# Minibinder variants against the ferric uptake regulation protein

Target sequence: MTAHHHHHQEALLHAEALCTARGVRLTPLRRRVLELVQSRTEAVKAYDLLAQLSTEDHAAKPPTVYRALDFLLEQGLIHRVDSLNAFVGCNHPDTPHAAHLLLCARCGRVEELQSDAVDATIAKAVAATGFVARHARLEVQGLCAACAAAIQDD

Starting binder sequence: GVEFEDLRRVMVKYIDDPAALLEKGVEFLRENLKDKGMTKDDAEAYKRYMMDLVETKRDQAKKEGREVLTDEEYREIYNMLMNKLKNYGQ

The two are predicted to dock like this:
């Protein structure tokens, strides 16, 4: 089953359509960086992207790669995983919701969690303090279903 | 240029203070590369790269049960950083 492969192509085509609709340019380097981030279930560090791009005919210097990452973040096409200083693809780039992230400590898999209930709970708790929140995102570290099952078999 | 022992001293001195390492590393690079005409935006990008290299090596060391980087790890950071800088301005 190659569901990952088909998902990559659909996500890239969707990102191209979004950039076109927004009047911004998904340059070849920006597209390649997005492709590399989207191709993995675990978060990808900028260091790994630079190493990978250096082995290709598109050798990139740090300024061009970091600018591409900043562009992709601004467009909501990737998310930064703050606790890992790394990046993952966004599964729902049309939606301006904060994506909460579930991080498997064993295999490194990162999953998005979108929940209006979580968002509302955070907003209510913050409002009760008088603090004005601008952005909120949870990173939850634990075990994915597969890794949790593997530990119980031990 | 930038010599390995000079950069190693900065990294070792500030390895446990990320904010200080960032500030002193930028000062060190700017001072030693000012004659190459590095722009503010490019200097910021190389700063991010240096910090990412340090963090990657620290994470690897933690997986191996170590709190301290080896001299070989410091040299790898230096070589990777200098490899990306050697063509700057060309």
């Amino acid at each position: 089953m190659t569901a990952h492969h088909h998902h990559h192509q659909e996500a890239l085509l969707h990102a191209e359509a979004l950039c076109t609709a927004r009047g911004v340019r998904l340059t070849p380097l920006r597209r390649r960086v997005l492709e590399l981030v989207q191709s993995r279930t675990e978060a990808v560090k900028a260091y790994d992207l630079l190493a990978q791009l250096s082995t290709e005919d598109h050798a990139a210097k740090p300024p061009t790669v970091y600018r591409a990452l900043d562009f992709l973040l601004e467009q909501g096409l990737i998310h930064r995983v703050d606790s890992l200083n790394a990046f993952v693809g966004c599964n729902h780039p049309d939606t301006p919701h904060a994506a909460h992230l579930l991080l498997c400590a064993r295999c490194g898999r990162v999953e998005e969690l979108q929940s209006d209930a979580v968002d509302a709970t955070i907003a209510k708790a913050v409002a009760a303090t008088g603090f004005v929140a601008r952005h909120a995102r949870l990173e939850v570290q634990g075990l994915c279903a597969a890794c949790a099952a593997a530990i119980q078999d031990d | 240029g930038v010599e390995f022992e000079d950069l190693r001293r900065v990294m070792v001195k500030y390895i446990d203070d990320p904010a200080a390492l960032l500030e002193k590393g930028v000062e060190f690079l700017r001072e030693n590369l000012k004659d190459k005409g590095m722009t503010k935006d490019d200097a910021e990008a190389y700063k991010r790269y240096m910090m990412d290299l340090v963090e990657t090596k620290r994470d690897q060391a933690k997986k191996e049960g170590r709190e301290v980087l080896t001299d070989e790890e410091y040299r790898e950071i230096y070589n990777m950083l200098m490899n990306k800088l050697k063509n700057y301005g060309q």

The target was the ferric uptake regulation protein from Pseudomonadota, and the binder was a 90-residue helical miniprotein. All structures and binding effects described here were predicted by computation, with no experimental measurement.

The target site combined a largely nonpolar surface, formed by Tyr47, Leu50, Pro62, Pro63 and Tyr66, with the polar residues Ser54, Lys61, Arg67, Asp70 and Asn85. The starting binder met it mainly through helix 3, with support from helix 4. Each candidate was ranked against its parent, the best design up to that point.

## 1. Alanine 45 to glycine

Binder Ala45, in helix 3, rested against target Pro63. Removing its methyl group was predicted to improve binding greatly, and this candidate became the parent.

Gly45 only grazed target Pro62, Pro63 and Tyr66, while binder Glu55 gained packing against target Asn85. Glycine usually costs helix stability, so the benefit may have come from letting the helix settle more comfortably against the target.

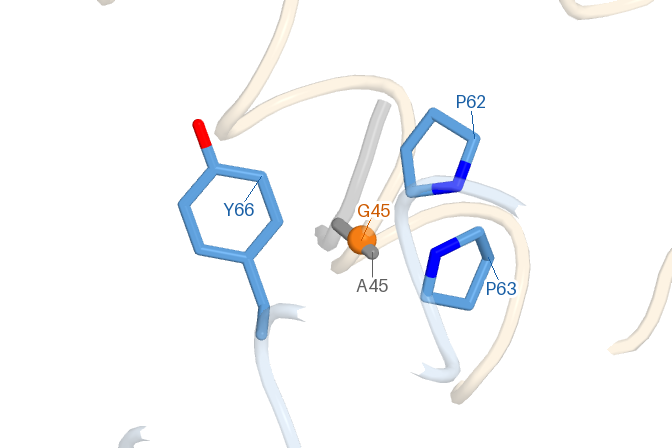
Alanine 45 to glycine near target Pro62, Pro63 and Tyr66, with the old side chain in gray, the new residue in orange and target residues in blue. The close-ups each come from a single predicted structure, whose polar contacts are dashed; the text goes by what most predictions agree on, which may be fewer bonds.

## 2. Tyrosine 46 to serine and glutamate 55 to arginine

In helix 3 of the parent, Tyr46 covered target Pro62 and Pro63, and Glu55 packed against and hydrogen-bonded to target Asn85. Together the mutations were predicted to be severely damaging, and neither was kept.

The binder could not be placed reliably on the target. Loss of the aromatic cover over the prolines was a plausible cause, although this candidate did not separate the two mutations.

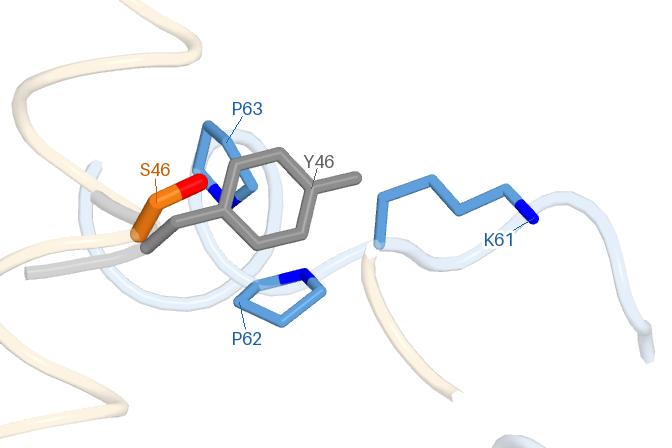
Tyrosine 46 to serine, with the variant overlaid on the parent's pose, beside target Lys61, Pro62 and Pro63.

## 3. Arginine 48 to histidine

Binder Arg48, in helix 3, lay against target Tyr66 and formed a salt bridge with Asp70. Histidine was predicted to weaken binding sharply, so arginine stayed.

No dependable bound arrangement emerged. Histidine is shorter and mostly uncharged at neutral pH, so it probably could not both lie along the tyrosine ring and pair with the aspartate.

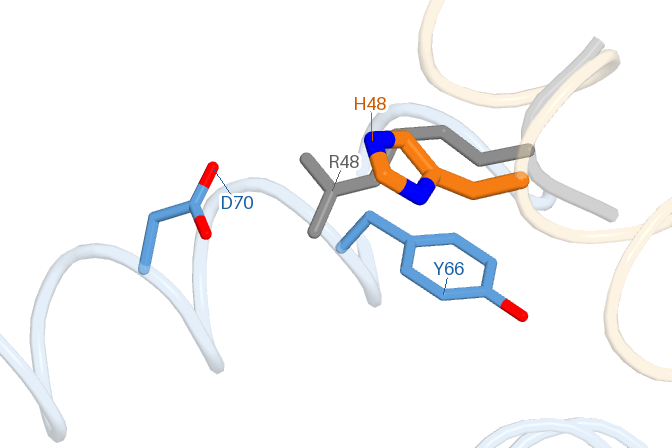
Arginine 48 to histidine, with target Tyr66 and Asp70.

## 4. Aspartate 42 to glutamate and tyrosine 49 to leucine

On binder helix 3, Asp42 touched target Pro63 and formed a salt bridge with Arg67, while Tyr49 sat against target Leu50 and Pro62. This pair of mutations was predicted to impair binding heavily and was dropped.

Glu42 still touched Pro63 but lost the salt bridge, and Leu49 still met Leu50 and Pro62. Leucine may have filled that surface less well than a broad aromatic ring, but either mutation could have contributed.

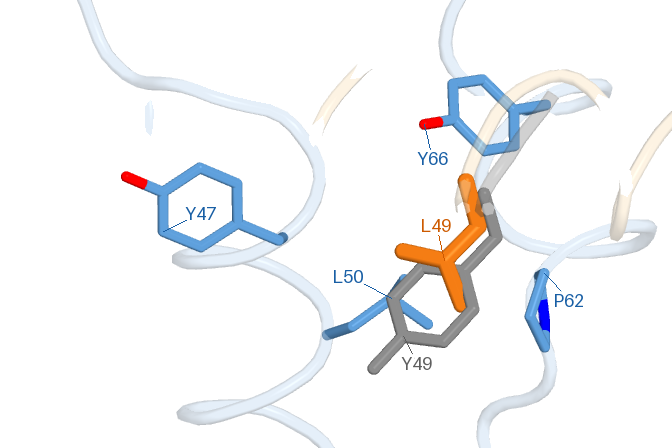
Tyrosine 49 to leucine among target Tyr47, Leu50, Pro62 and Tyr66.

## 5. Aspartate 42 to leucine and aspartate 52 to glutamate

Binder Asp42 contacted target Pro63 and Arg67, and Asp52, further along helix 3, hydrogen-bonded to target Tyr66 and Asn85. The prediction was for much weaker binding, and the parent was retained.

The modelled complex was too uncertain to assign contacts. Glutamate preserves charge but adds a methylene, which may have pushed the carboxylate past its hydrogen-bond partners. Leucine also removed the charge at position 42, and the two effects could not be disentangled.

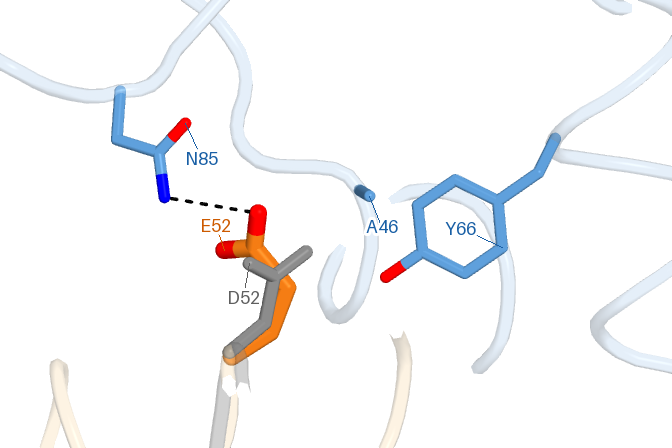
Aspartate 52 to glutamate, with target Ala46, Tyr66 and Asn85.

## 6. Lysine 47 to threonine

Binder Lys47 belonged to helix 3 but had no persistent contact with the target. Threonine was predicted to strengthen binding and was carried forward.

Thr47 made no lasting contact either, and binder Glu55 lost its packing against target Asn85. The contacts did not explain the gain.

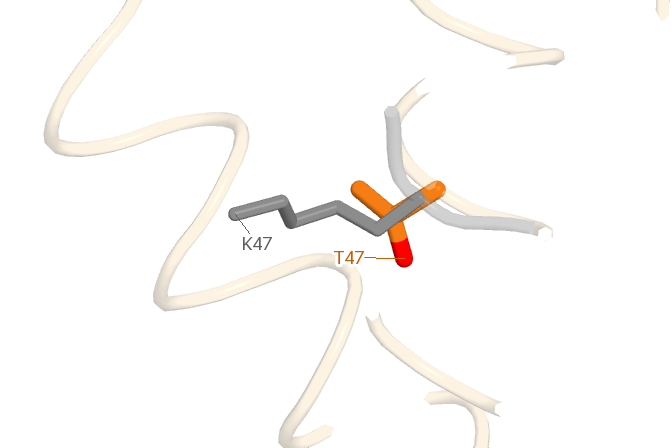
Lysine 47 to threonine, with no target residue near enough to be drawn.

## 7. Lysine 84 to tyrosine

From helix 4, binder Lys84 hydrogen-bonded to target Ser54 and leaned on Pro62. The mutation was predicted to be tolerated without clear benefit, so the parent stood.

Tyr84 lay against target Lys61 and Pro62 without the Ser54 hydrogen bond, and binder Asp52 gained packing against target Tyr66. The added packing may have roughly offset the lost polar contact.

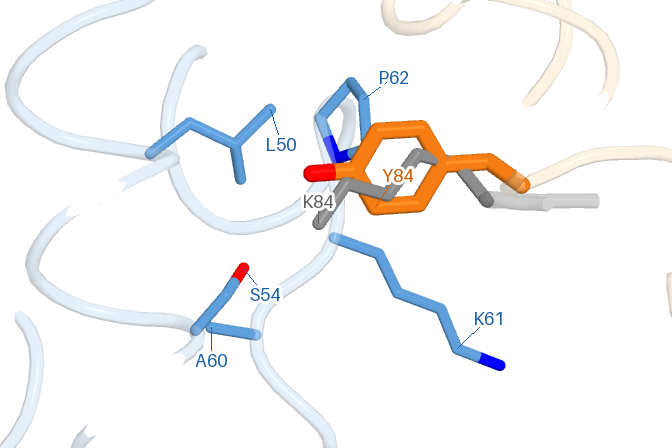
Lysine 84 to tyrosine near target Leu50, Ser54, Lys61 and Pro62.

## 8. Threonine 56 to alanine and lysine 84 to tyrosine

Binder Thr56, in helix 3, only brushed target Tyr47, while Lys84 engaged target Ser54 and Pro62. The combination was predicted to be advantageous, and both mutations entered the parent.

Ala56 settled against target Tyr47, and Tyr84 met Leu50 and Pro62 while hydrogen-bonding to Ser54. Binder Tyr49 gained packing with target Tyr66, as did binder Glu55 with Asn85. Binder Arg48 lost a backbone hydrogen bond to Tyr66 but was no longer near the like charge of target Arg80.

Because Tyr84 alone had been neutral, the comparison pointed to Ala56, acting alone or with the tyrosine. A small, helix-favoring residue probably fitted against the Tyr47 ring better than branched threonine.

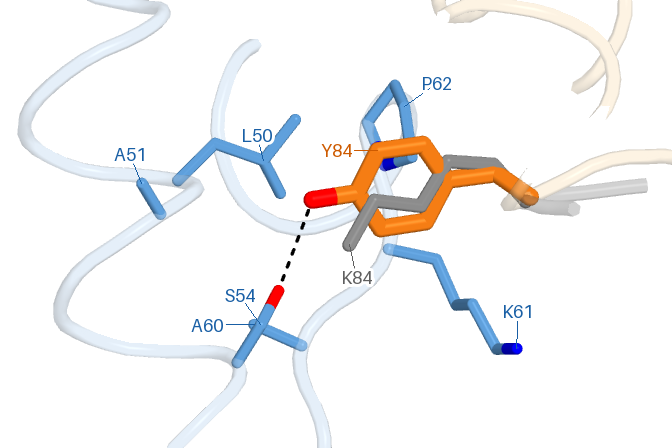
Lysine 84 to tyrosine in the double mutant, near target Leu50, Ala51, Ser54 and Pro62.

## 9. Aspartate 42 to asparagine

Binder Asp42 still touched target Pro63 and paired with Arg67. Predicted binding was essentially unchanged with the neutral amide, which was not adopted.

Asn42 kept the Pro63 contact and hydrogen-bonded to Arg67 in place of the salt bridge. A negative charge therefore appeared dispensable here.

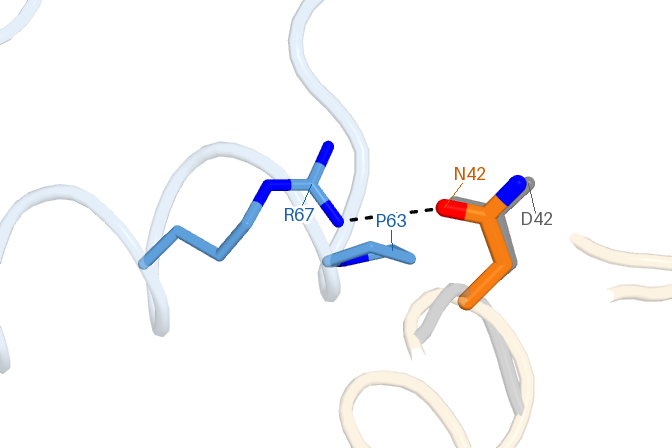
Aspartate 42 to asparagine, with target Pro63 and Arg67.

## 10. Tyrosine 46 to lysine

The ring of binder Tyr46 spanned target Pro62 and Pro63. Lysine was predicted to impair binding severely, and tyrosine was kept.

Lys46 reached only Pro62. Binder Asp42 lost its contacts with target Pro63 and Arg67, binder Tyr49 lost target Tyr66, and binder Arg48 again lay near target Arg80. Aromatic faces pack well against proline rings, and these wider changes suggested that Tyr46 helped seat the whole helix. The same reasoning would fit the serine in candidate 2.

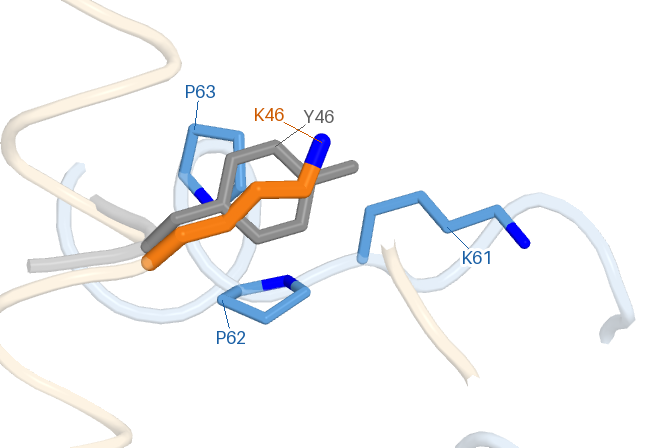
Tyrosine 46 to lysine beside target Lys61, Pro62 and Pro63.

## 11. Glutamate 55 to lysine

Binder Glu55 both hydrogen-bonded to target Asn85 and rested against it. Reversing the charge was predicted to be tolerated, though it did not displace the parent.

Lys55 kept the packing without the hydrogen bond, suggesting that the bond contributed little. Tolerance of a positive charge here also made Ser46 the likelier source of trouble in candidate 2.

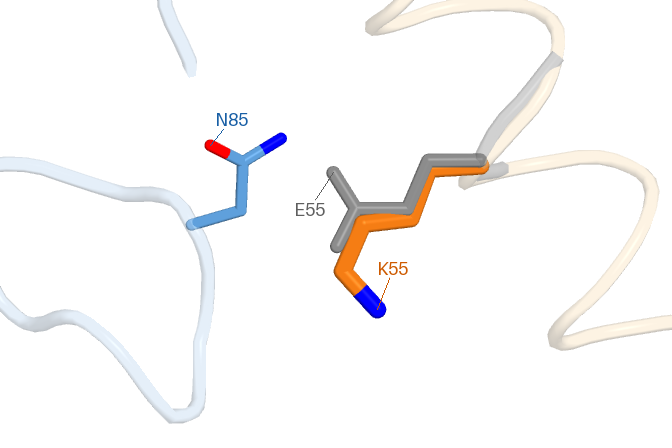
Glutamate 55 to lysine next to target Asn85.

## 12. Glutamate 55 to leucine

This mutation replaced binder Glu55, a polar partner of target Asn85, with a branched hydrocarbon. The predicted effect on binding was neutral, and glutamate remained.

Leu55 made only glancing contact with Asn85. Even close packing at this position seemed to matter little.

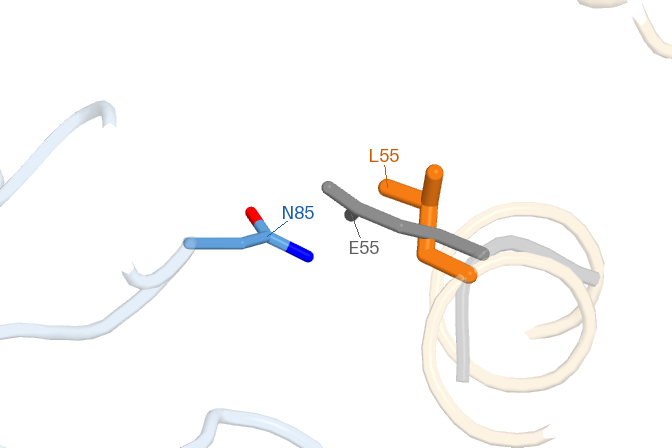
Glutamate 55 to leucine next to target Asn85.

## 13. Glutamate 55 to methionine

Flexible, unbranched methionine took the place of binder Glu55 against target Asn85. Binding was predicted to be neither strengthened nor weakened, leaving the parent in place.

Met55 lay against Asn85 with no hydrogen bond. With acidic, basic and nonpolar residues ranking alike, position 55 looked like a permissive part of the interface.

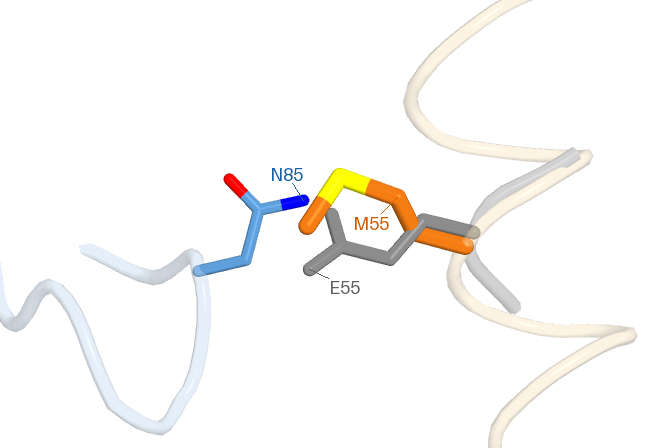
Glutamate 55 to methionine next to target Asn85.

## 14. Tyrosine 49 to phenylalanine

Binder Tyr49 nestled among target Tyr47, Leu50, Pro62 and Tyr66. Removal of its hydroxyl was predicted to be tolerated, with no gain to carry forward.

Phe49 preserved all of those contacts, so the ring probably did the work. That reading was consistent with candidate 4, although leucine was never tested alone.

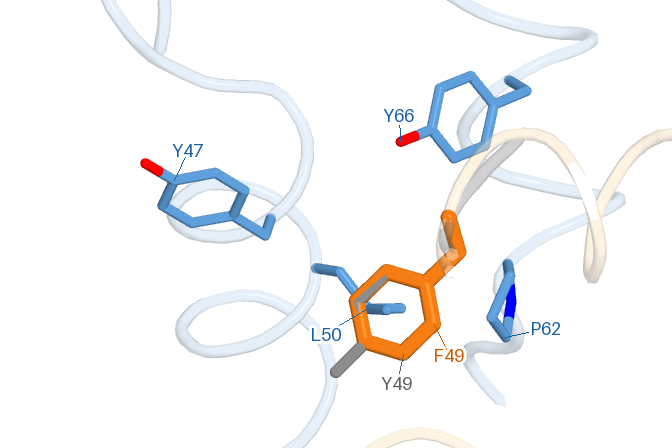
Tyrosine 49 to phenylalanine among target Tyr47, Leu50, Pro62 and Tyr66.

## 15. Tyrosine 84 to glutamine

Binder Tyr84 covered target Leu50 and Pro62 and hydrogen-bonded to Ser54. Glutamine left predicted binding about level, and the parent kept tyrosine.

Gln84 still met Leu50 and Pro62, but the Ser54 bond disappeared, as did the packing of binder Tyr49 against target Tyr66. Position 84 apparently needed neither a ring nor that bond, which supported a role for Ala56 in candidate 8.

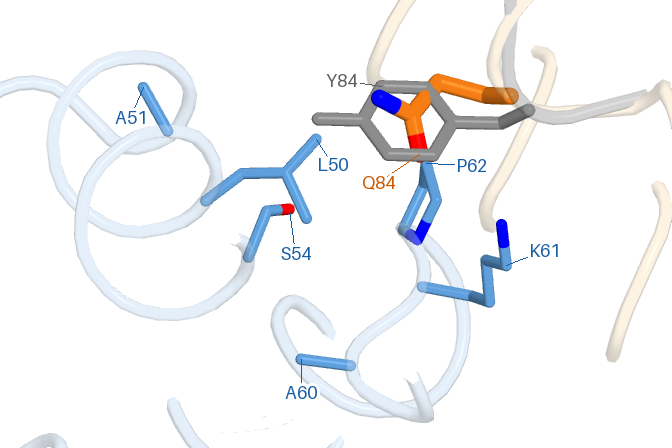
Tyrosine 84 to glutamine near target Leu50, Ser54, Lys61 and Pro62.

## 16. Methionine 11 to isoleucine

Binder Met11, in helix 1, had no sustained contact with the target. The mutation was predicted to be neutral for binding and was not kept.

Ile11 likewise stayed out of the interface. Exchanging one hydrophobic residue for another presumably left the binding helices undisturbed.

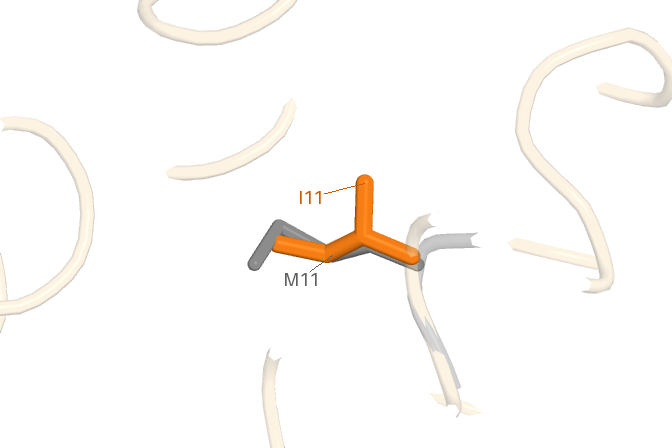
Methionine 11 to isoleucine, with no target residue close enough to show.

## 17. Aspartate 42 to valine

Valine replaced binder Asp42, the neighbor of target Pro63 and salt-bridge partner of Arg67. It was predicted to be tolerated, and the parent was unchanged.

Val42 only skimmed Pro63 and had no interaction with Arg67. Loss of the salt bridge alone was thus an unlikely explanation for candidates 4 and 5. Suspicion shifted toward Leu49 and Glu52, although those candidates had an earlier parent and other residues at position 42.

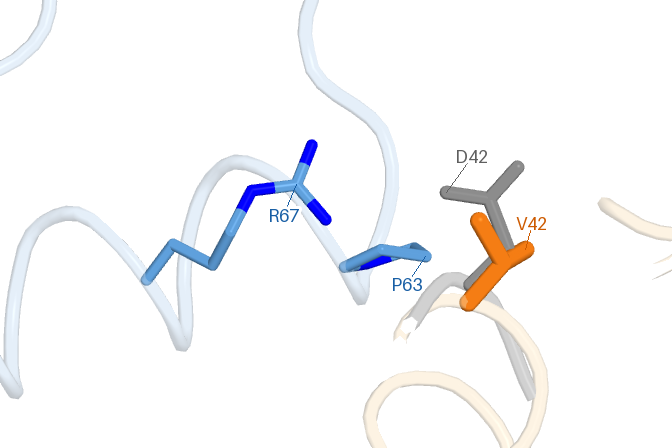
Aspartate 42 to valine, with target Pro63 and Arg67.

## 18. Glutamine 60 to glutamate

Binder Gln60, late in helix 3, did not consistently touch the target. Adding a negative charge made no appreciable difference to predicted binding, and the mutation was set aside.

Glu60 also found no regular partner, probably because it lay beyond the contacting stretch of the helix.

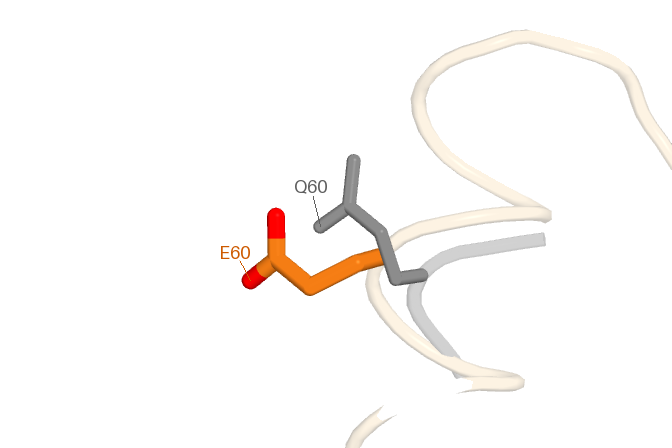
Glutamine 60 to glutamate, with no target residue within drawing range.

## The best design and what the predictions favored

Candidate 8 was the best design overall. It carried alanine 45 to glycine, lysine 47 to threonine, threonine 56 to alanine and lysine 84 to tyrosine. Its interface was modelled with confidence, and its predicted binding was greatly improved over the start.

Final binder sequence: GVEFEDLRRVMVKYIDDPAALLEKGVEFLRENLKDKGMTKDDAEGYTRYMMDLVEAKRDQAKKEGREVLTDEEYREIYNMLMNYLKNYGQ

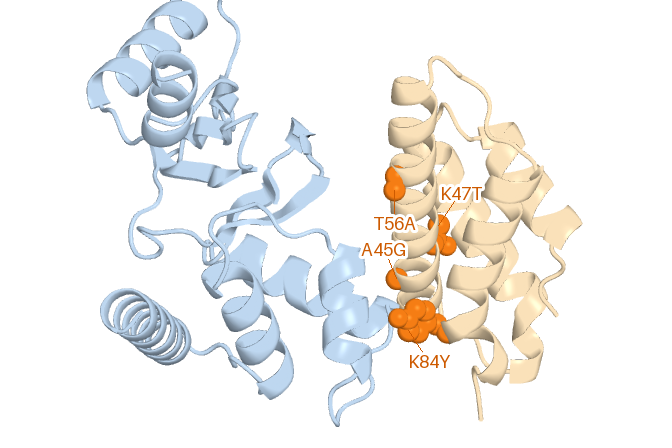
The whole final complex, with the target in pale blue, the binder in pale orange and side chains that differ from the start as orange spheres.

The predictions favored a helix that laid aromatic rings on the target's nonpolar surface: tyrosine at binder position 46 over Pro62 and Pro63, and tyrosine or phenylalanine at 49 among Tyr47, Leu50, Pro62 and Tyr66. Small residues were favored nearby, with glycine at 45 and probably alanine at 56, which joined the unvaried binder Leu53 against target Tyr47. Threonine was preferred to lysine at binder position 47 for reasons the contacts did not reveal.

Among polar contacts, the predictions supported keeping binder Arg48 against target Tyr66 and Asp70 and, less certainly, binder Asp52 against Tyr66 and Asn85. There was more freedom at binder position 42 (aspartate, asparagine or valine), at 55 (glutamate, lysine, leucine or methionine) and at 84, where lysine, tyrosine and glutamine all reached target Pro62.

The clearest mutations to avoid were lysine at 46 and histidine at 48. Serine at 46, leucine at 49 and glutamate at 52 also warranted caution, although each was predicted to be damaging only in a candidate that carried a second mutation.